Interviewer: The target is UPF0250 protein BPP0168, from Burkholderiales.

Target sequence: MHNIPPEESLIEYPSDFPIKVMGKQHPEFAQTLTEVVLQFDPAFDPASVEMRPSKGGNYMGLTFTVRATSREQLDSLYRALHGHPMVSIVL

Starting binder: QSLLEQMLEEMRGFQIIEQEVTVTRDKNGVITFIIRDKNGNIKAIFSDKNGEVKVDEIIIDEKNKIVTIKGGGKSLELKAKKLIIQ

In silico complex, binder last:
């Protein structure tokens, strides 16, 4: 018998999908990474970026809620964000 | 609080069992982890760029497909359905 494990969620396309990006604090962090997001989701609203600096102020976390249109598009966006020199972690 | 600790807090809600884990090392020695769910979607990518993700130890049990990442007094165990070492 096959069951869909409850701990796994299906991503339906298209959908709004939150992506968290973390890296060292930098003045251009949010702007630079927003430009990356726009390459994959041209309708993305830059004003919707959520910003959360770390408690110690050494790191910045961003949440981009993007319009995910396919696994390939989402994979490419994850890799592009992580490939940027400012970025250490994409979740 | 380190980036590794923040990442581990965000990942505590993940169901890590039955995921694909890829561990790669580039020419500069940077180790990158890619975690995919069973449907092939990327759930996380992280690496120790510029020393910002301070990993103390990585333990890879290839036979049981378990990757343990330790840092900052915390540990994360990734039990994979598929483990790819590159």
């Amino acid at each position: 018998m096959h069951n869909i494990p409850p701990e796994e969620s299906l991503i339906e396309y298209p959908s709004d999908f939150p992506i968290k990006v973390m890296g060292k604090q930098h003045p251009e962090f949010a702007q630079t990474l927003t430009e990356v997001v726009l390459q994959f989701d041209p309708a993305f609203d830059p004003a919707s970026v959520e910003m959360r600096p770390s408690k110690g102020g050494n790191y910045m976390g961003l949440t981009f809620t993007v319009r995910a249109t396919s696994r390939e598009q989402l994979d490419s966006l994850y890799r592009a964000l992580h490939g940027h020199p400012m970025v250490s972690i994409v979740l | 609080q380190s980036l590794l600790e923040q990442m581990l807090e965000e990942m505590r809600g993940f169901q890590i069992i039955e995921q694909e884990v890829t561990v790669t090392r580039d020419k500069n020695g940077v180790i990158t982890f890619i975690i995919r769910d069973k449907n092939g979607n990327i759930k996380a990518i992280f690496s120790d760029k510029n020393g910002e993700v301070k990993v103390d130890e990585i333990i890879i049990d290839e036979k049981n497909k378990i990757v343990t990442i330790k840092g900052g007094g915390k540990s994360l165990e990734l039990k994979a359905k598929k483990l790819i070492i590159q």

Designer: All structures and outcomes here are computed, and none has been measured experimentally.

Interviewer: The first trial is I42E, at a binder loop residue lying against the target's D75 and Y78. What happens?

Designer: Predicted affinity falls sharply, and the binder has no reliable placement. Glutamate probably suits Y78 less well than isoleucine does and is repelled by D75. The starting design remains the parent, the best design so far.

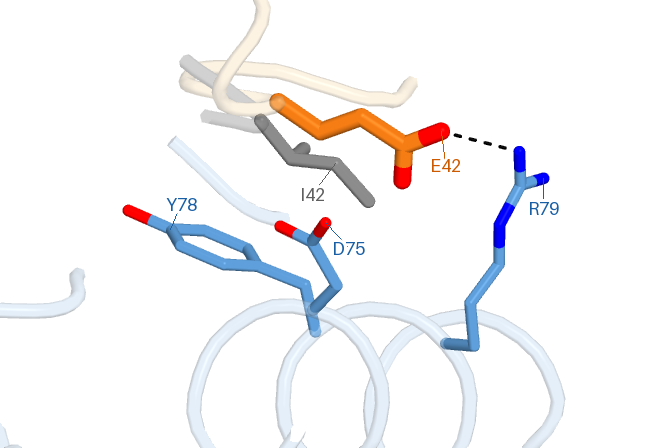
I42E near target D75, Y78 and R79, with the old side chain gray, the new one orange and target residues blue. In every panel, a dashed line is a polar contact in that particular model; the text goes by what most predictions agree on, which may be fewer bonds.

Interviewer: What about L3R? This leucine in the binder's first helix touches target G23 and Y59.

Designer: It is predicted to weaken binding greatly and is dropped. No dependable complex emerges, perhaps because a long, charged side chain fits poorly where leucine packed.

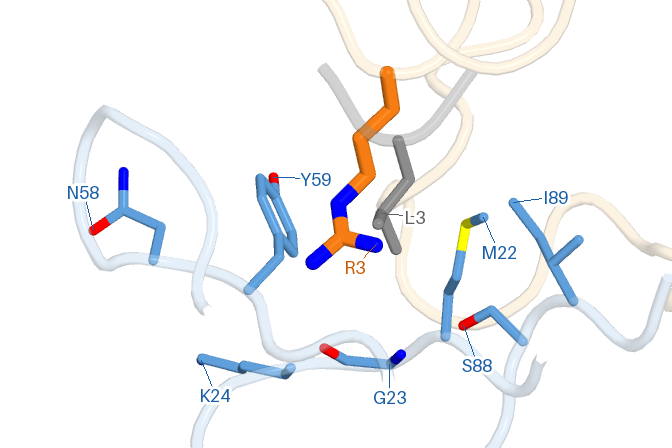
L3R, laid onto the parent's pose, near target M22, G23, Y59 and I89.

Interviewer: Q1D changes the binder's first residue, which only grazes target Y59.

Designer: That is expected to enhance affinity, and it becomes the parent. D1 hydrogen-bonds to target S54 and N58 and the backbone of G56, G57 and N58, while resting against G56 and Y59. This loop likely offers a cluster of donors suited to a carboxylate.

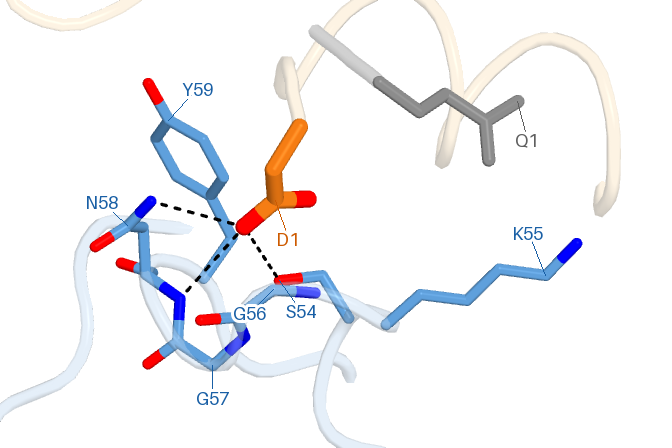
Q1D beside the target stretch from S54 to Y59.

Interviewer: Next come Q6W, G13A, I16T and K74V. Only Q6, in the first helix, has steady contacts, touching target M22 and S54 and hydrogen-bonding to the R52 backbone.

Designer: The set scores above the parent, and all four carry forward. W6 gives up the hydrogen bond but spreads across target M22, R52, P53, S54, Y59, M60 and G61. Its broad ring plausibly explains the gain, since the other three remain off the interface, though no change is isolated.

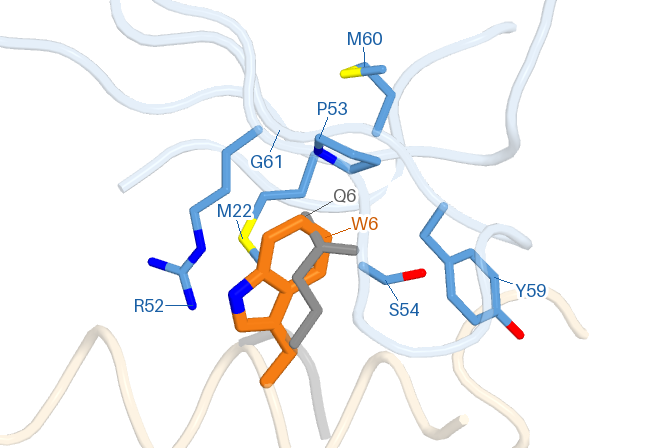
Q6W among target M22, R52, S54, Y59 and M60.

Interviewer: And S47Q? This serine in the binder's third strand hydrogen-bonds to target H82 and pairs backbone to backbone with S88.

Designer: Predicted affinity drops steeply, so serine stays. Q47 still touches target H82, but both hydrogen bonds disappear. A longer side chain may keep the strands from pairing closely.

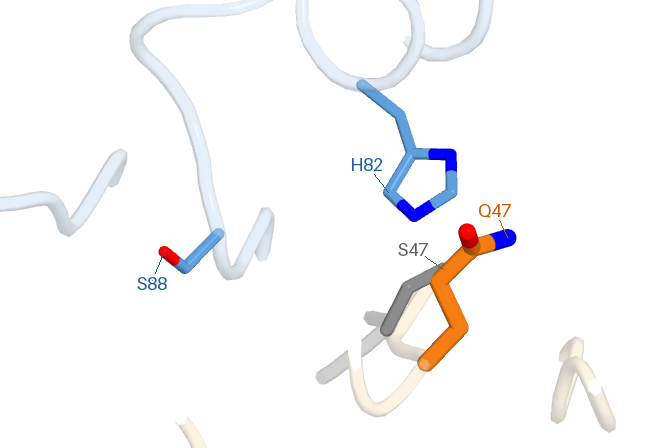
S47Q with target H82 and S88.

Interviewer: Now M7W, Q15V, D37N and F46A. In the binder's helix, M7 touches target I89 and L91, and Q15 hydrogen-bonds to the target's P6 backbone. Loop residue D37 skims target S9, and third-strand F46 meets target I89.

Designer: Together they are expected to reduce affinity greatly, and none is kept. W7 and A46 still reach target I89, but W7 misses L91, V15 loses its hydrogen bond and N37 only brushes target I11. The lost contacts may contribute, but blame cannot be apportioned.

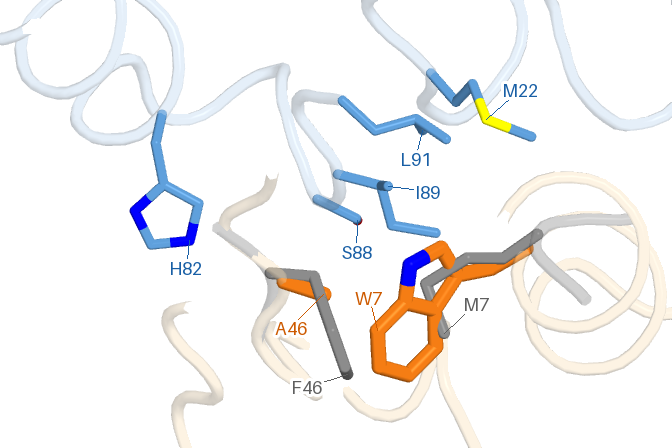
M7W and F46A near target M22, I89 and L91.

Interviewer: How about D1E, F46I, E52D and I85L? D1 holds the target's S54 loop, F46 touches target I89, and loop residue E52 meets target K24 and Y59. Binder I85 has no steady contact.

Designer: This scores below the parent and is set aside. E1 keeps most loop bonds, I46 still touches I89, and D52 trades a hydrogen bond with target Y59 for one with S88. Binder E10 also loses packing against target K20 and L91, which might matter, but the responsible change is unclear.

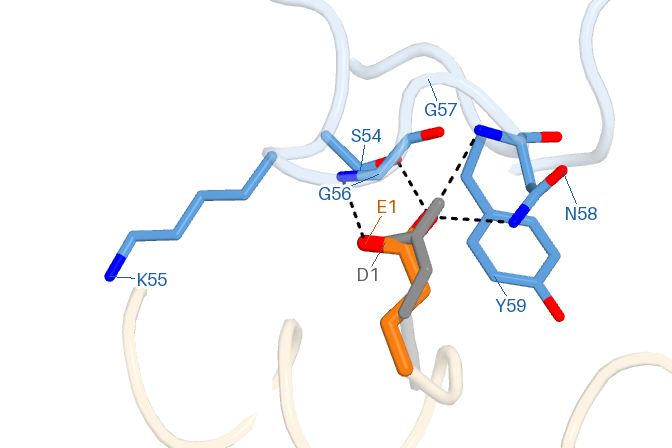
D1E alongside target S54, G56, N58 and Y59.

Interviewer: Take E9K, Q15N, I45W and E52Q. Third-strand I45 lies against target Y78 and H82 and pairs with the V90 backbone. Q15 bonds to target P6, E52 meets target K24 and Y59, and helical E9 has no steady partner.

Designer: Binding is predicted to weaken markedly, so the parent stands. W45 keeps the pairing and adds target R79, but N15 and Q52 lose their former contacts, and binder E10 loses packing. Those losses could outweigh anything the larger ring offers.

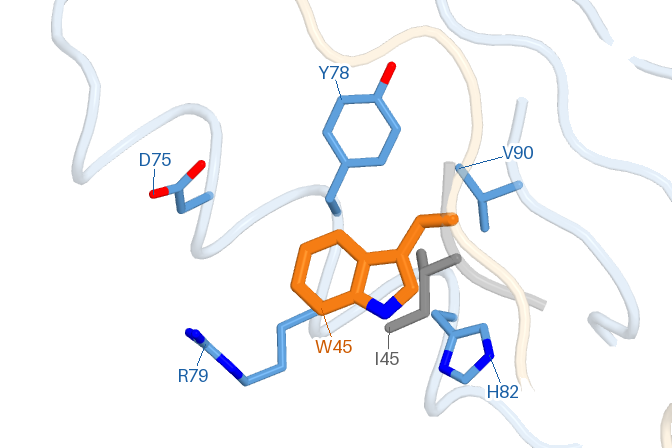
I45W amid target Y78, R79, H82 and V90.

Interviewer: Then D1L, G40Q, N41W and F46T. D1 bonds to the target's S54 loop and F46 touches target I89. In a binder loop, G40 grazes target R71 and D75, while N41 contacts target I11 and R71.

Designer: The variant scores far below the parent and is discarded. Its position on the target is uncertain. Leucine cannot make the carboxylate's hydrogen bonds, and the bulkier loop may crowd the target, but either explanation is an inference.

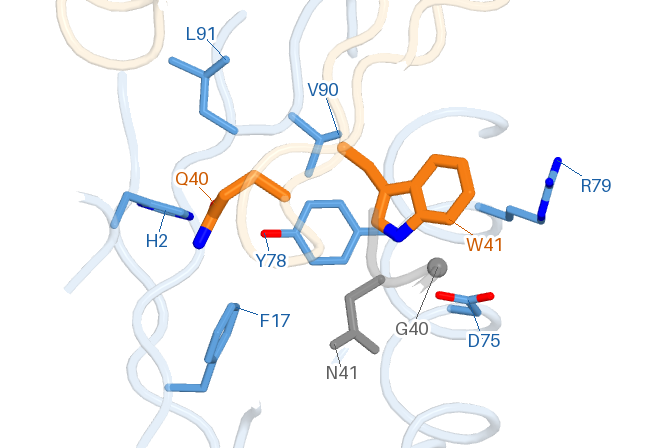
N41W and G40Q, overlaid on the parent's pose, near target F17, D75 and Y78.

Interviewer: What of D1E, L8F, Q19V and K43L? D1 grips the same target loop, and third-strand K43 brushes target Y78, V90 and L91. Binder L8, in the helix, and Q19, in the first strand, lack steady contacts.

Designer: Predicted affinity rises, making this the parent. E1 keeps the loop's hydrogen bonds and adds one to the target's K55 backbone. L43 remains marginal, and F8 and V19 stay off the interface. Binder G40, N41 and E52 gain hydrogen bonds to target R71, S9 and Y59, respectively. These may help, but D1E also appeared in a losing set, so it cannot take the credit alone.

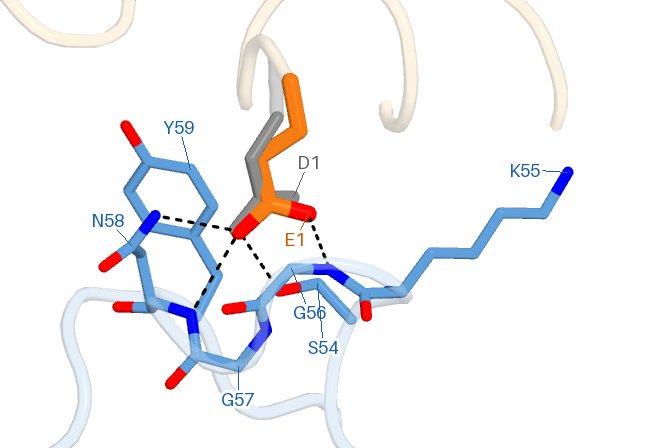
D1E with target S54, K55, G56, G57 and N58.

Interviewer: D37G removes a binder loop side chain that now rests on target S9.

Designer: Predicted affinity is essentially unchanged, and the parent is retained. G37 has no steady contact, and binder N41 loses its bond to target S9, suggesting that this edge contributes little.

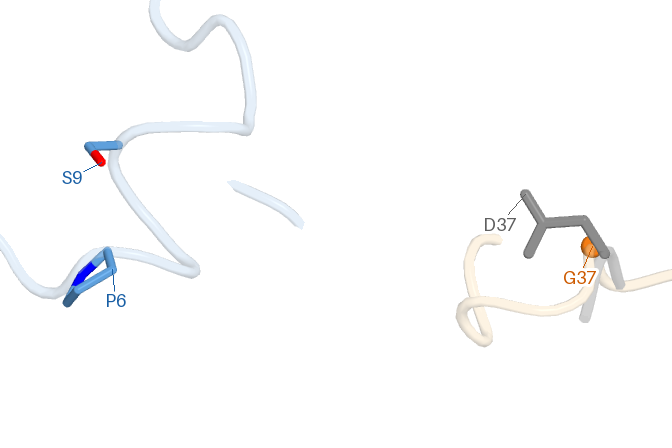
D37G near target P6 and S9.

Interviewer: Consider E1H, T16N, G40Y and I45W. E1 bonds to the target's S54 loop, and G40's backbone to target R71. I45 meets target Y78, R79, H82 and V90, while binder T16 has no steady partner.

Designer: They are expected to reduce affinity and are not adopted. Y40 keeps its backbone bond, and W45 adds a hydrogen bond to target H82, but H1 merely leans on target K55. Losing the loop's hydrogen bonds is a plausible cause.

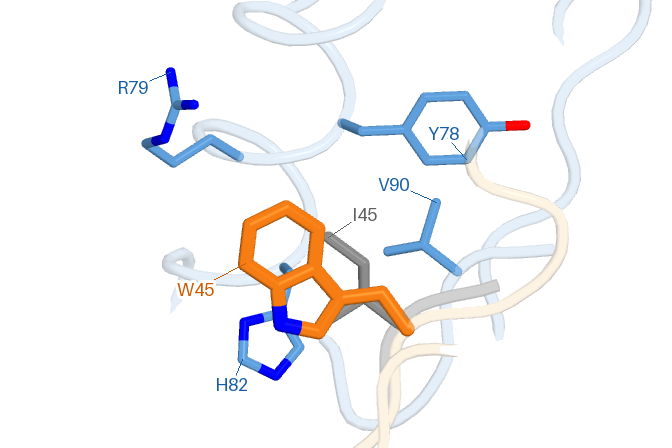
I45W against target Y78, R79, H82 and V90.

Interviewer: And E1P, K38M, L43F and S47M? E1 holds that target loop, and S47 bonds to target H82 and S88. Binder L43 hardly reaches the target, and loop residue K38 makes no steady contact.

Designer: Predicted affinity plunges, leaving the parent in place. No trustworthy arrangement emerges. Proline and methionine both remove hydrogen-bonding side chains, so two anchors may fail together.

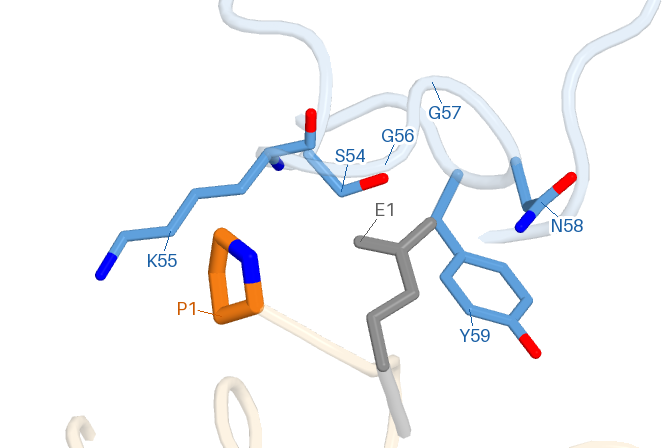
E1P, placed on the parent's pose, beside target S54 through Y59.

Interviewer: Next are E10K, I17V, F46Y and K49L. Helical E10 forms a salt bridge with target K20 and touches M22 and L91. Loop residue K49 hydrogen-bonds to the target backbone at H82, H84 and V87. I17 skims target P6 and E7, and F46 meets target I89.

Designer: This scores far below the parent and is dropped. The binder cannot be placed with confidence. K10 would likely repel target K20, and L49 cannot replace lysine's hydrogen bonds, though neither effect is isolated.

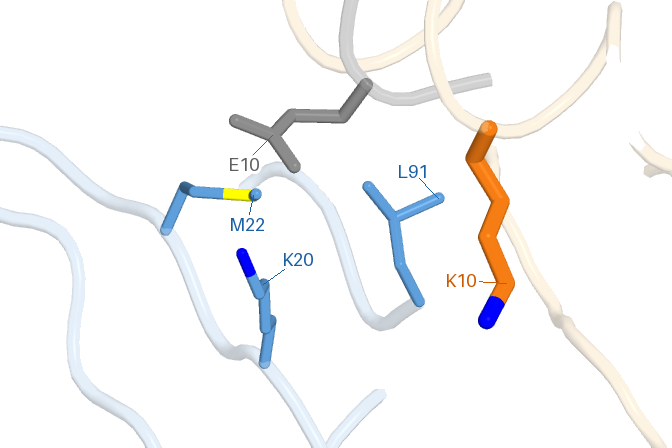
E10K near target K20, M22 and L91.

Interviewer: What about L3V, E10N, L43P and F46Q? L3 sits against target M22, Y59 and I89, E10 pairs with target K20, and F46 touches target I89. Binder L43 makes only glancing contact.

Designer: A large loss of affinity is predicted, so none carries forward. With no reliable complex, the reasons are tentative: the set reduces hydrophobic bulk and removes a salt bridge, and proline could distort the binder's third strand.

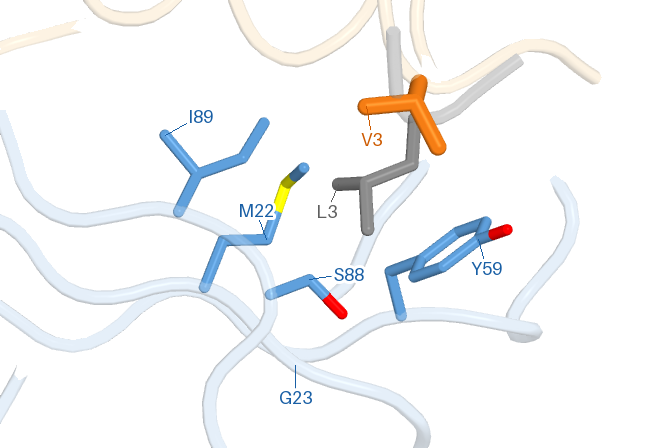
L3V among target M22, Y59 and I89.

Interviewer: E52M replaces a binder loop glutamate that has a salt bridge to target K24 and a hydrogen bond to Y59.

Designer: It scores about level with the parent, which stays. M52 lies against both target residues without those polar bonds, so packing may be enough here.

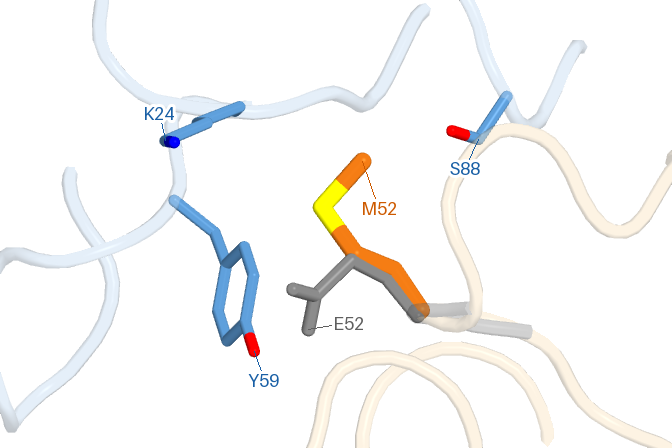
E52M with target K24, Y59 and S88.

Interviewer: And F46I alone, where the binder's phenylalanine touches target I89?

Designer: It is predicted to weaken binding substantially, and F46 is kept. I46 still touches I89, and contacts elsewhere shift both ways, so they do not readily explain the loss. The ring may help support the binder's own fold.

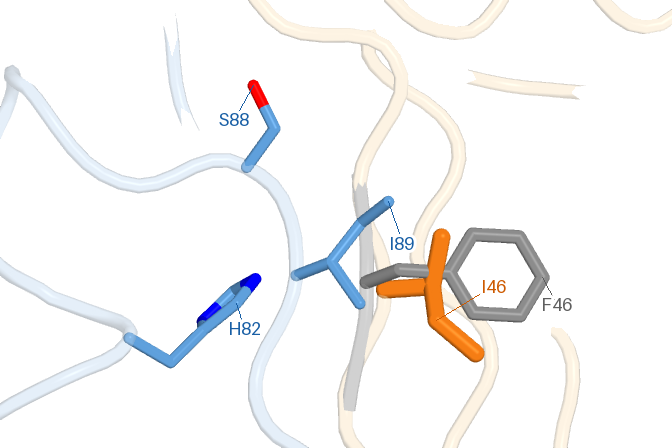
F46I near target H82, S88 and I89.

Interviewer: Which design comes out best overall?

Designer: The parent from the tenth trial, which scores far above the start and has a confidently predicted interface. It carries Q1E, Q6W, L8F, G13A, I16T, Q19V, K43L and K74V.

Final sequence: ESLLEWMFEEMRAFQTIEVEVTVTRDKNGVITFIIRDKNGNILAIFSDKNGEVKVDEIIIDEKNKIVTIKGGGVSLELKAKKLIIQ

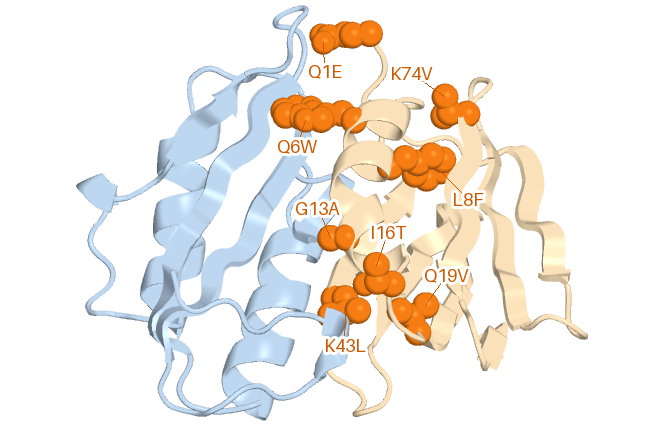
The final complex, with the target pale blue, the binder pale orange and side chains that differ from the start as orange spheres.

Interviewer: So what does this target want from a binder?

Designer: The predictions favor a carboxylate at binder position 1 to hydrogen-bond with the target loop from S54 to N58. Along the helix, they favor hydrophobic L3, W6, M7 and M11 over target M22, Y59, I89 and L91, with acidic E10 facing target K20. Of those helix positions, only 3 is changed on its own.

The binder's third strand pairs with target V90 and S88 through I45 and S47. Around it, the predictions favor hydrophobic I42, phenylalanine at 46, a small polar serine at 47 and probably lysine at 49 to reach the target backbone. Positions 37 and 52 tolerate glycine and methionine, respectively. The clearest things to avoid are arginine at 3, glutamate at 42, isoleucine in place of the ring at 46 and a longer side chain at 47.